The target is the cell division protein ZapC from Gammaproteobacteria: MLRPSERWYWTYCPTKDRLLLDISDDAQFCSPFAASQLISQPVQQALSMAEAEMFWAIDDSLQLLALPPTVRLEICLTALSSAFVLPQGHKSWYFQAYSEYSPKAFELVRLHGSNSQYALVVATEGQSSSCLLLGEVDTLAGKTLPRLHLLRLLNNRLLPLQQGAQYRQSA

The starting design is a 75-residue minibinder: GVTDLSTMSRDEVREAFRRFVEEGGEVIVRDPSGELPPMPFRYDPNNPAANPEFADLTEEDIEDLVDISLAFRAR

Modelled complex:
């Protein structure tokens, strides 16, 4: 897997209308985020030490899922890109509520809409967390959200991986 | 107070959530099968930081809450 370096730079590209991460002369990551979604539009902003630390923390967490290196890289870079995204409104009602849980940043969690899905916590704030879906999920509102969709949720919608992560199904 | 949605029409549920956002209080959706605990929503517009998920709801968000409530009630 590629190693993050201060020679990587964030650049907003007006022609593509996308936040990009320039990795080398021959490699560039194109994030899913357009100007309308971004807090700021960087111009050759070098990857920070904090961003490099975030990258490795996320990659370590993803080892639990035995994902291919290219998939882990995509998730890591999408997660780093999310720091440039405007704050999302909460969508906690999309998922079943459980007991209070305080995830750590860069931890993997489970969500339960109509089906179960893994998510990556990219940031925590008070009783809420920003989460990146690691796969498609059917919400309780009848909407289907795609893989790598960014959500803001109350922490009581999140389950640790060690729990059985099921709806309460007893009658 | 507490508003129980169990017998409300779709339009009544929508109005209940609009009042919930504007005036605060508690709205409860019950699972008629008894398999799941009731789904409570609580909000105080004078203390939005206590329940930040309900600050600045859009009309689309209200329709999502209506959809969820009717689906949960129809279990």
């Amino acid at each position: 897997m590629l190693r993050p370096s201060e020679r990587w730079y964030w650049t907003y590209c007006p022609t593509k209308d996308r936040l990009l991460l320039d990795i080398s002369d021959d490699a560039q990551f194109c994030s899913p985020f357009a100007a309308s979604q971004l807090i700021s539009q960087p111009v050759q902003q070098a990857l920070s030490m904090a961003e490099a630390e975030m990258f490795w923390a996320i990659d370590d967490s993803l080892q639990l899922l035995a994902l291919p290196p290219t998939v882990r890289l995509e998730i890591c870079l999408t997660a780093l890109s999310s720091a440039f995204v405007l704050p999302q409104g909460h969508k906690s009602w999309y998922f079943q509520a459980y007991s209070e849980y305080s995830p750590k940043a860069f931890e993997l969690v489970r969500l339960h809409g109509s089906n179960s899905q893994y998510a990556l916590v990219v940031a925590t704030e008070g009783q809420s967390s920003s989460c990146l879906l690691l796969g498609e999920v059917d919400t309780l509102a009848g909407k289907t959200l795609p893989r790598l969709h960014l959500l803001r949720l109350l922490n009581n919608r999140l389950l640790p991986l060690q729990q059985g992560a099921q709806y309460r199904q007893s009658a | 107070g507490v508003t129980d949605l169990s017998t409300m029409s779709r339009d009544e549920v929508r109005e209940a959530f609009r009042r919930f956002v504007e005036e605060g209080g508690e709205v409860i959706v019950r699972d008629p099968s008894g398999e799941l605990p009731p789904m409570p929503f609580r909000y105080d517009p004078n203390n939005p930081a206590a329940n930040p998920e309900f600050a600045d709801l859009t009309e689309e968000d209200i329709e999502d809450l209506v959809d969820i409530s009717l689906a949960f009630r129809a279990r």

The site on ZapC includes the stretch from H90 to Y94, a patch running from L140 to K143, and nearby L154. The binder meets it with a loop (P52, E53, F54, L57) and its second helix (E60, D61, D64, L65, I68). All structures and binding effects here are computed, and none has been tested experimentally. Each candidate is built on the working design, the best one so far, and compared with it.

The P37→Y variant, modelled with the target, seems no different as a binder. Proline in this binder loop has no lasting contact, while tyrosine hydrogen-bonds to the backbone of ZapC's W93 and rests against its L140. The binder's M39 also reaches W93, but its P52 and D64 lose touch with the target's H90 and A141, respectively. Gains and losses may cancel, and proline stays.

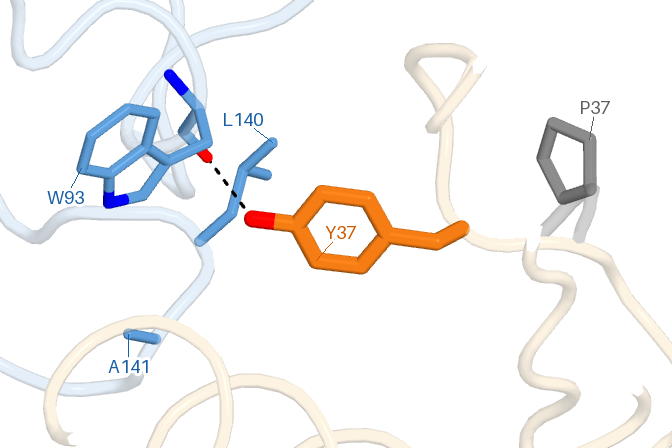
P37→Y near target W93, L140 and A141, with the old binder overlaid on the new pose and the old side chain in gray, the new in orange and target residues in blue. In every panel, a dashed line is a polar contact in that particular model; a bond that most other predictions lack is treated as absent in the text.

Predicted binding after D64→F and I68→F together is sharply reduced. In the second helix, D64 hydrogen-bonds to ZapC's Y94 and forms a salt bridge with its K143, while I68 nestles against the target's W93, L140 and A141. With two phenylalanines, the binder cannot be placed reliably. Lost polar bonds or added bulk could be responsible, and both substitutions are dropped.

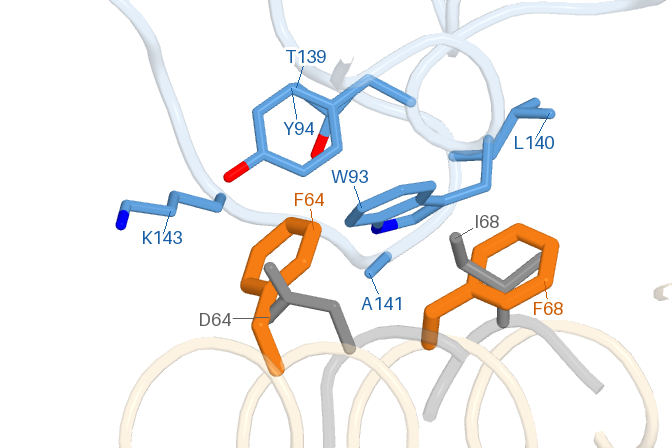
D64→F and I68→F with target W93, Y94, L140, A141 and K143.

It seems from the model that D61→V binds less strongly than the working design. This helix aspartate pairs with the target's K91 and lies against its W93. Valine is uncharged and less comfortable in a helix, either of which could explain why the variant finds no dependable pose. D61 stays.

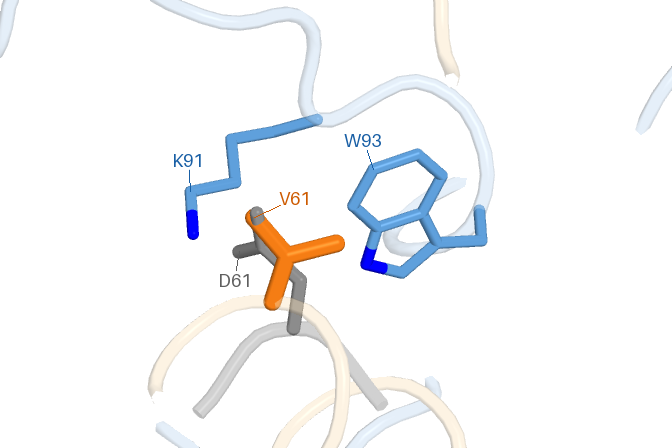
D61→V beside target K91 and W93.

Given D64→F alone, the binder is expected to bind far worse. Its placement is again uncertain, so this substitution is damaging enough without I68→F. A phenyl ring can replace neither the hydrogen bond to ZapC's Y94 nor the salt bridge to its K143, and the aspartate remains.

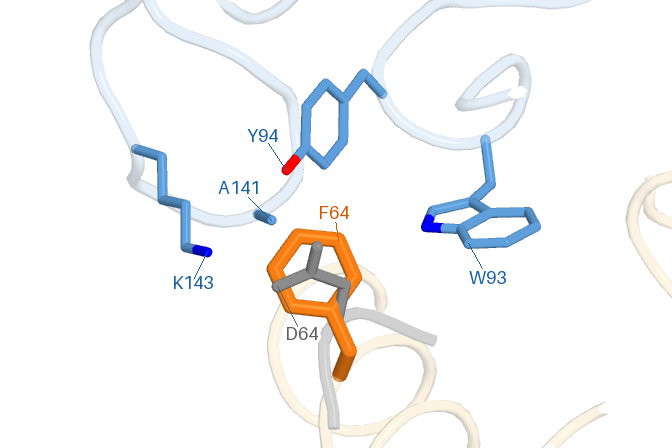
D64→F among target W93, Y94, A141 and K143.

The computed verdict on E53→D is reduced binding. The loop glutamate lies against the target's H90, W93 and L154. Aspartate keeps these neighbours and adds hydrogen bonding to ZapC's S92, backbone included, while the binder's D64 slips off target A141. The shorter side chain may pull the binder slightly out of position, so E53 is retained.

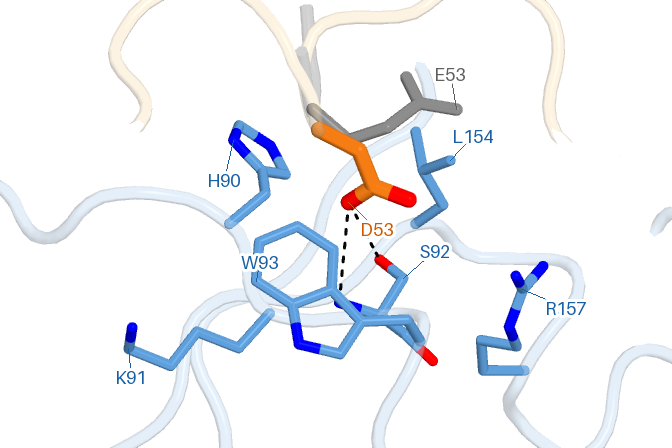
E53→D with target H90, S92, W93 and L154.

The E53→L variant also looks like a weaker binder in the model. Leucine might be expected to suit the target's W93 and L154, but no reliable arrangement emerges. Taken with the aspartate result, this suggests the position needs both glutamate's reach and its polar tip, and glutamate stays.

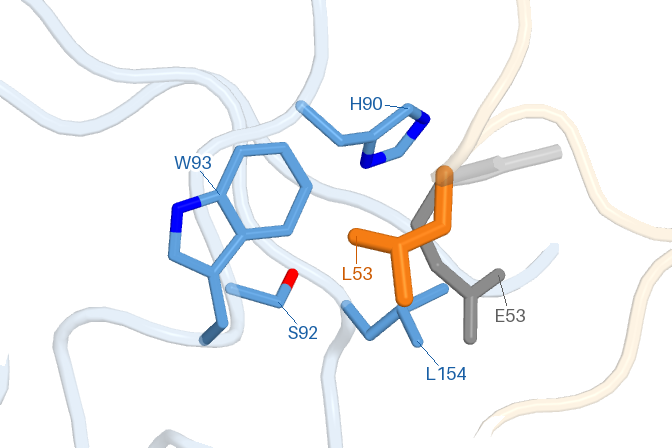
E53→L near target H90, S92, W93 and L154.

Predicted binding after I28→V is essentially unchanged. Neither side chain, on the binder's second strand, makes sustained contact with ZapC, and both are branched residues well suited to strands. The working design keeps isoleucine.

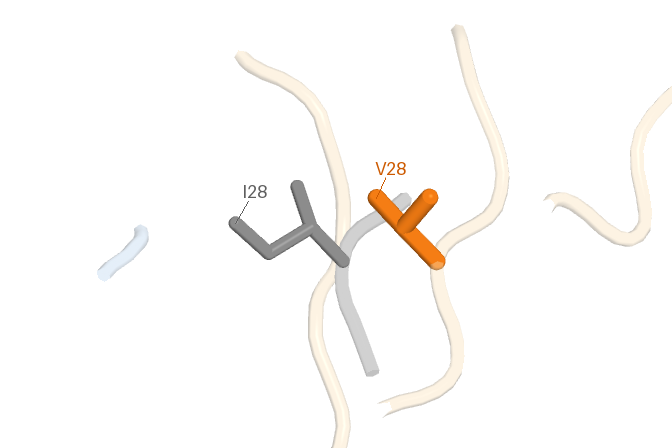
I28→V, with no target residue close enough to draw.

The variant combining D64→W and D67→Q is predicted to bind far less strongly than the working design. D67, about a helical turn beyond D64, only grazes the target's A141, whereas D64 holds its Y94 and K143. The new pose is uncertain. Earlier results make the loss of D64 the likelier cause, though the effects are not separated, and neither substitution is kept.

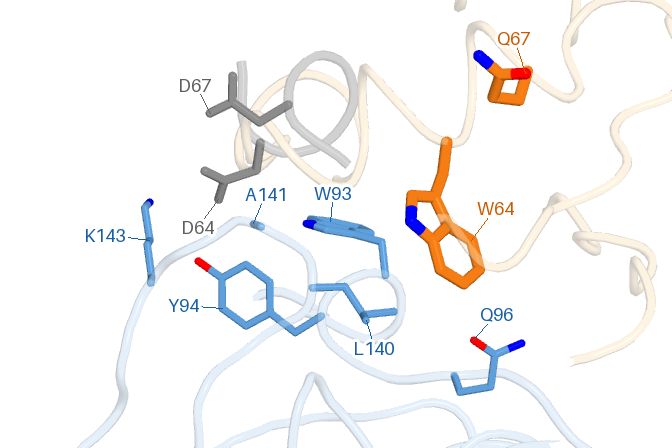
D64→W and D67→Q, overlaid on the earlier design's pose, near target W93, Y94, A141 and K143.

With D64→N, the binder is expected to bind much worse. Asparagine is nearly aspartate's size and can still hydrogen-bond, yet the binder again lacks a trustworthy pose. Bulk therefore cannot explain every result here. What phenylalanine, tryptophan and asparagine all lack is a negative charge, which probably matters beside ZapC's K143. D64 stays.

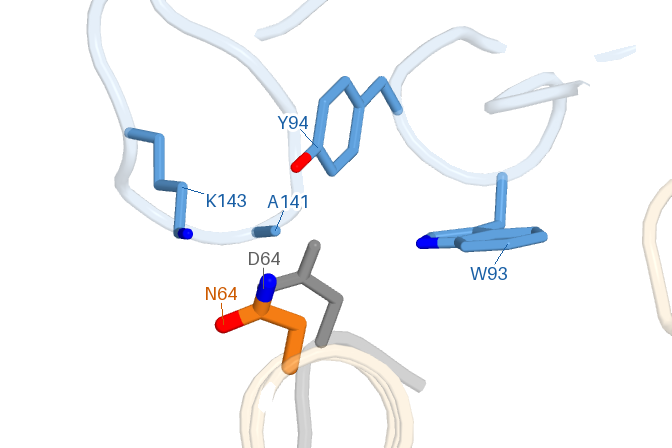
D64→N with target W93, Y94, A141 and K143.

The modelled verdict on P40→R with A71→M is improved binding. Position 40, on the binder's third strand, has no persistent target contact before or after. Farther along the second helix, methionine reaches ZapC's A141 and G142, which alanine did not. Such small residues leave room for a flexible, nonpolar side chain to lie close to the backbone, although the pair alone cannot assign credit. Both substitutions enter the working design.

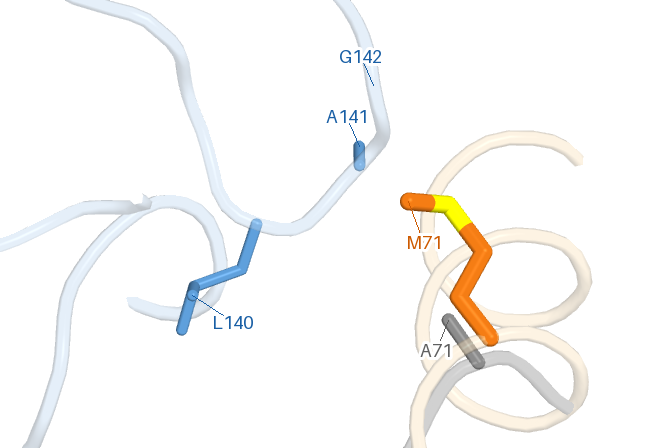
A71→M beside target L140, A141 and G142.

The I68→V variant, modelled in the complex, appears to be a stronger binder. One carbon smaller, valine keeps the contacts with the target's L140 and A141 but gives up W93 in this model, while the binder's D67 settles against target A141. Trimming the side chain may let the helix sit more snugly. V68 is carried forward.

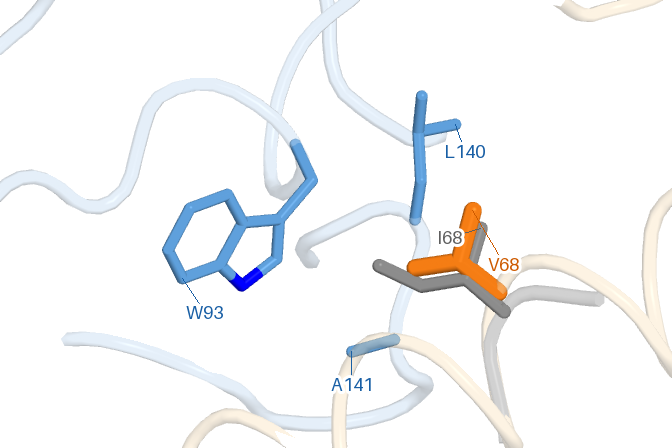
I68→V against target W93, L140 and A141.

Predicted binding after the reversion M71→A is reduced. Alanine loses methionine's hold on ZapC's A141 and G142 and merely brushes its L140. Because the binder's R40 is still present, this isolates a contribution from methionine, though it leaves arginine's own value unknown. M71 stays.

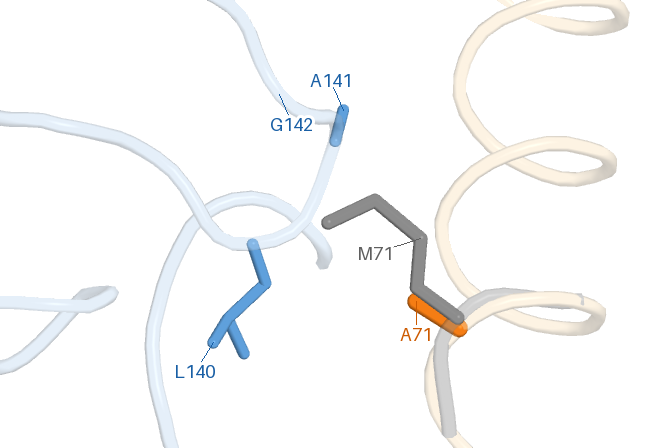
M71→A near target L140, A141 and G142.

It seems from the model that M39→K binds more strongly than the working design. On the third strand, methionine just skims the target's S170, and lysine just skims its L140. These faint contacts do not explain the gain. K39 joins the working design.

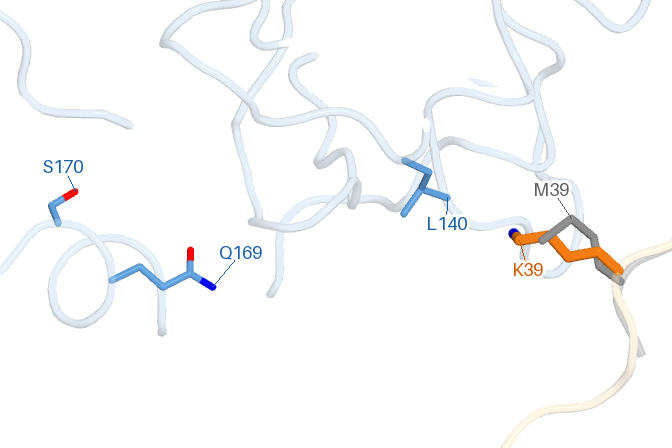
M39→K with target L140, Q169 and S170.

Given E60→Q, the binder is expected to bind about as well as before. The helix glutamate forms a salt bridge with ZapC's K143, which neutral glutamine hardly reaches. That bridge appears dispensable, perhaps because the binder's D64 pairs with the same lysine. With nothing gained, E60 remains.

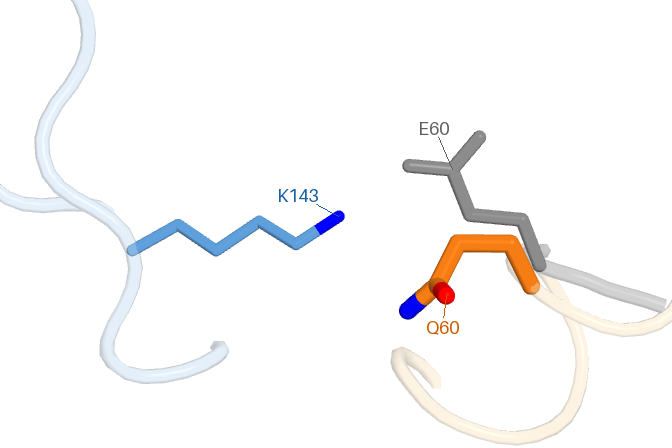
E60→Q beside target K143.

The computed verdict on K39→E is greatly reduced binding. Glutamate trades lysine's faint touch on the target's L140 for a salt bridge with its R157, so the contacts do not account for the drop. Lysine beats neutral methionine here and glutamate falls far behind lysine, hinting at a broader charge effect in an already acidic binder. Lysine stays.

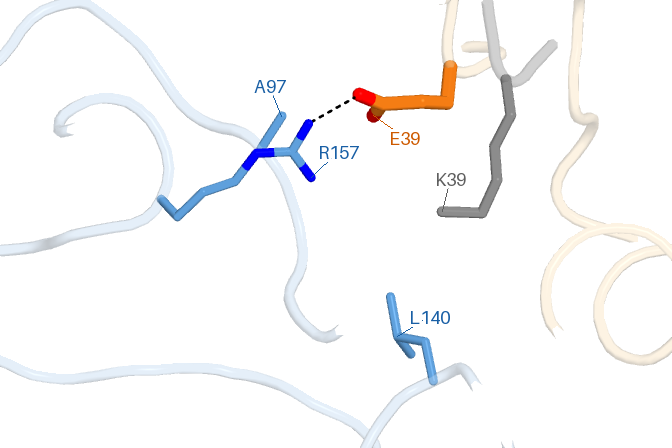
K39→E near target A97, L140 and R157.

The D61→W variant is a far weaker binder in the model. Tryptophan removes the salt bridge with ZapC's K91 and puts a large ring beside its W93, and no convincing pose results. Valine also lacked the charge, so crowding may explain the steeper fall here. D61 is retained.

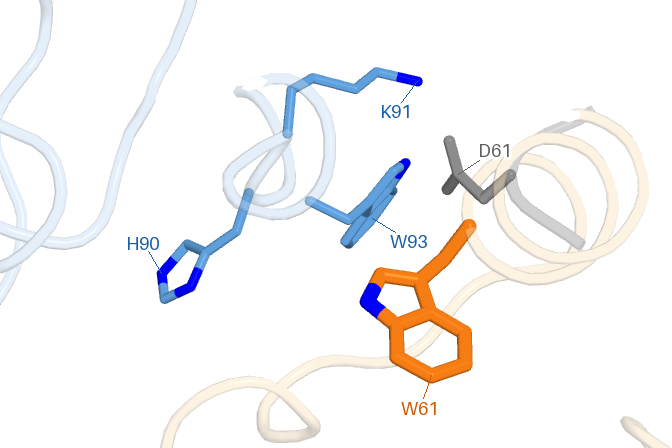
D61→W with target H90, K91 and W93.

The best design carries M39→K, P40→R, I68→V and A71→M: GVTDLSTMSRDEVREAFRRFVEEGGEVIVRDPSGELPPKRFRYDPNNPAANPEFADLTEEDIEDLVDVSLMFRAR

It is predicted to bind far better than the starting design, with a confidently modelled interface. In this model, V68 touches the target's W93 again, E53 hydrogen-bonds to the target's S92, and the binder's A49 and P52 reach ZapC's Q127.

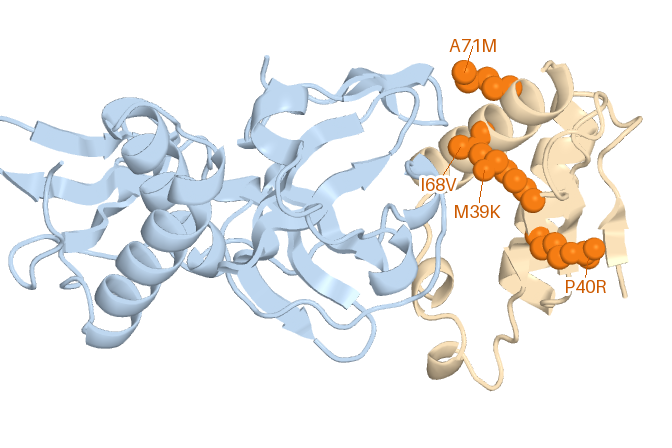
The final complex, with the target in pale blue, the binder in pale orange and side chains that differ from the start as orange spheres.

For this site, the predictions favor a binder that surrounds ZapC's W93 with nonpolar side chains and answers the flanking lysines with acids. The binder's F54, L57 and L65 supply that packing, though none was varied. Aspartate is favored at binder position 61, facing target K91, and at 64, facing target Y94 and K143, while the charge at 60 looks optional. In the binder's loop, position 53 does best with glutamate, whose length and polar tip seem to suit the target's H90, S92 and L154.

Over ZapC's L140 to G142, the predictions favor a compact valine at binder position 68 and a longer methionine at 71. They also favor lysine at 39, for reasons the contacts leave open. They argue against neutral or bulky replacements at 61 and 64, aspartate or leucine at 53, and glutamate at 39. An extra hydrogen bond or salt bridge is not enough to justify a substitution, since both appear in candidates predicted to bind worse.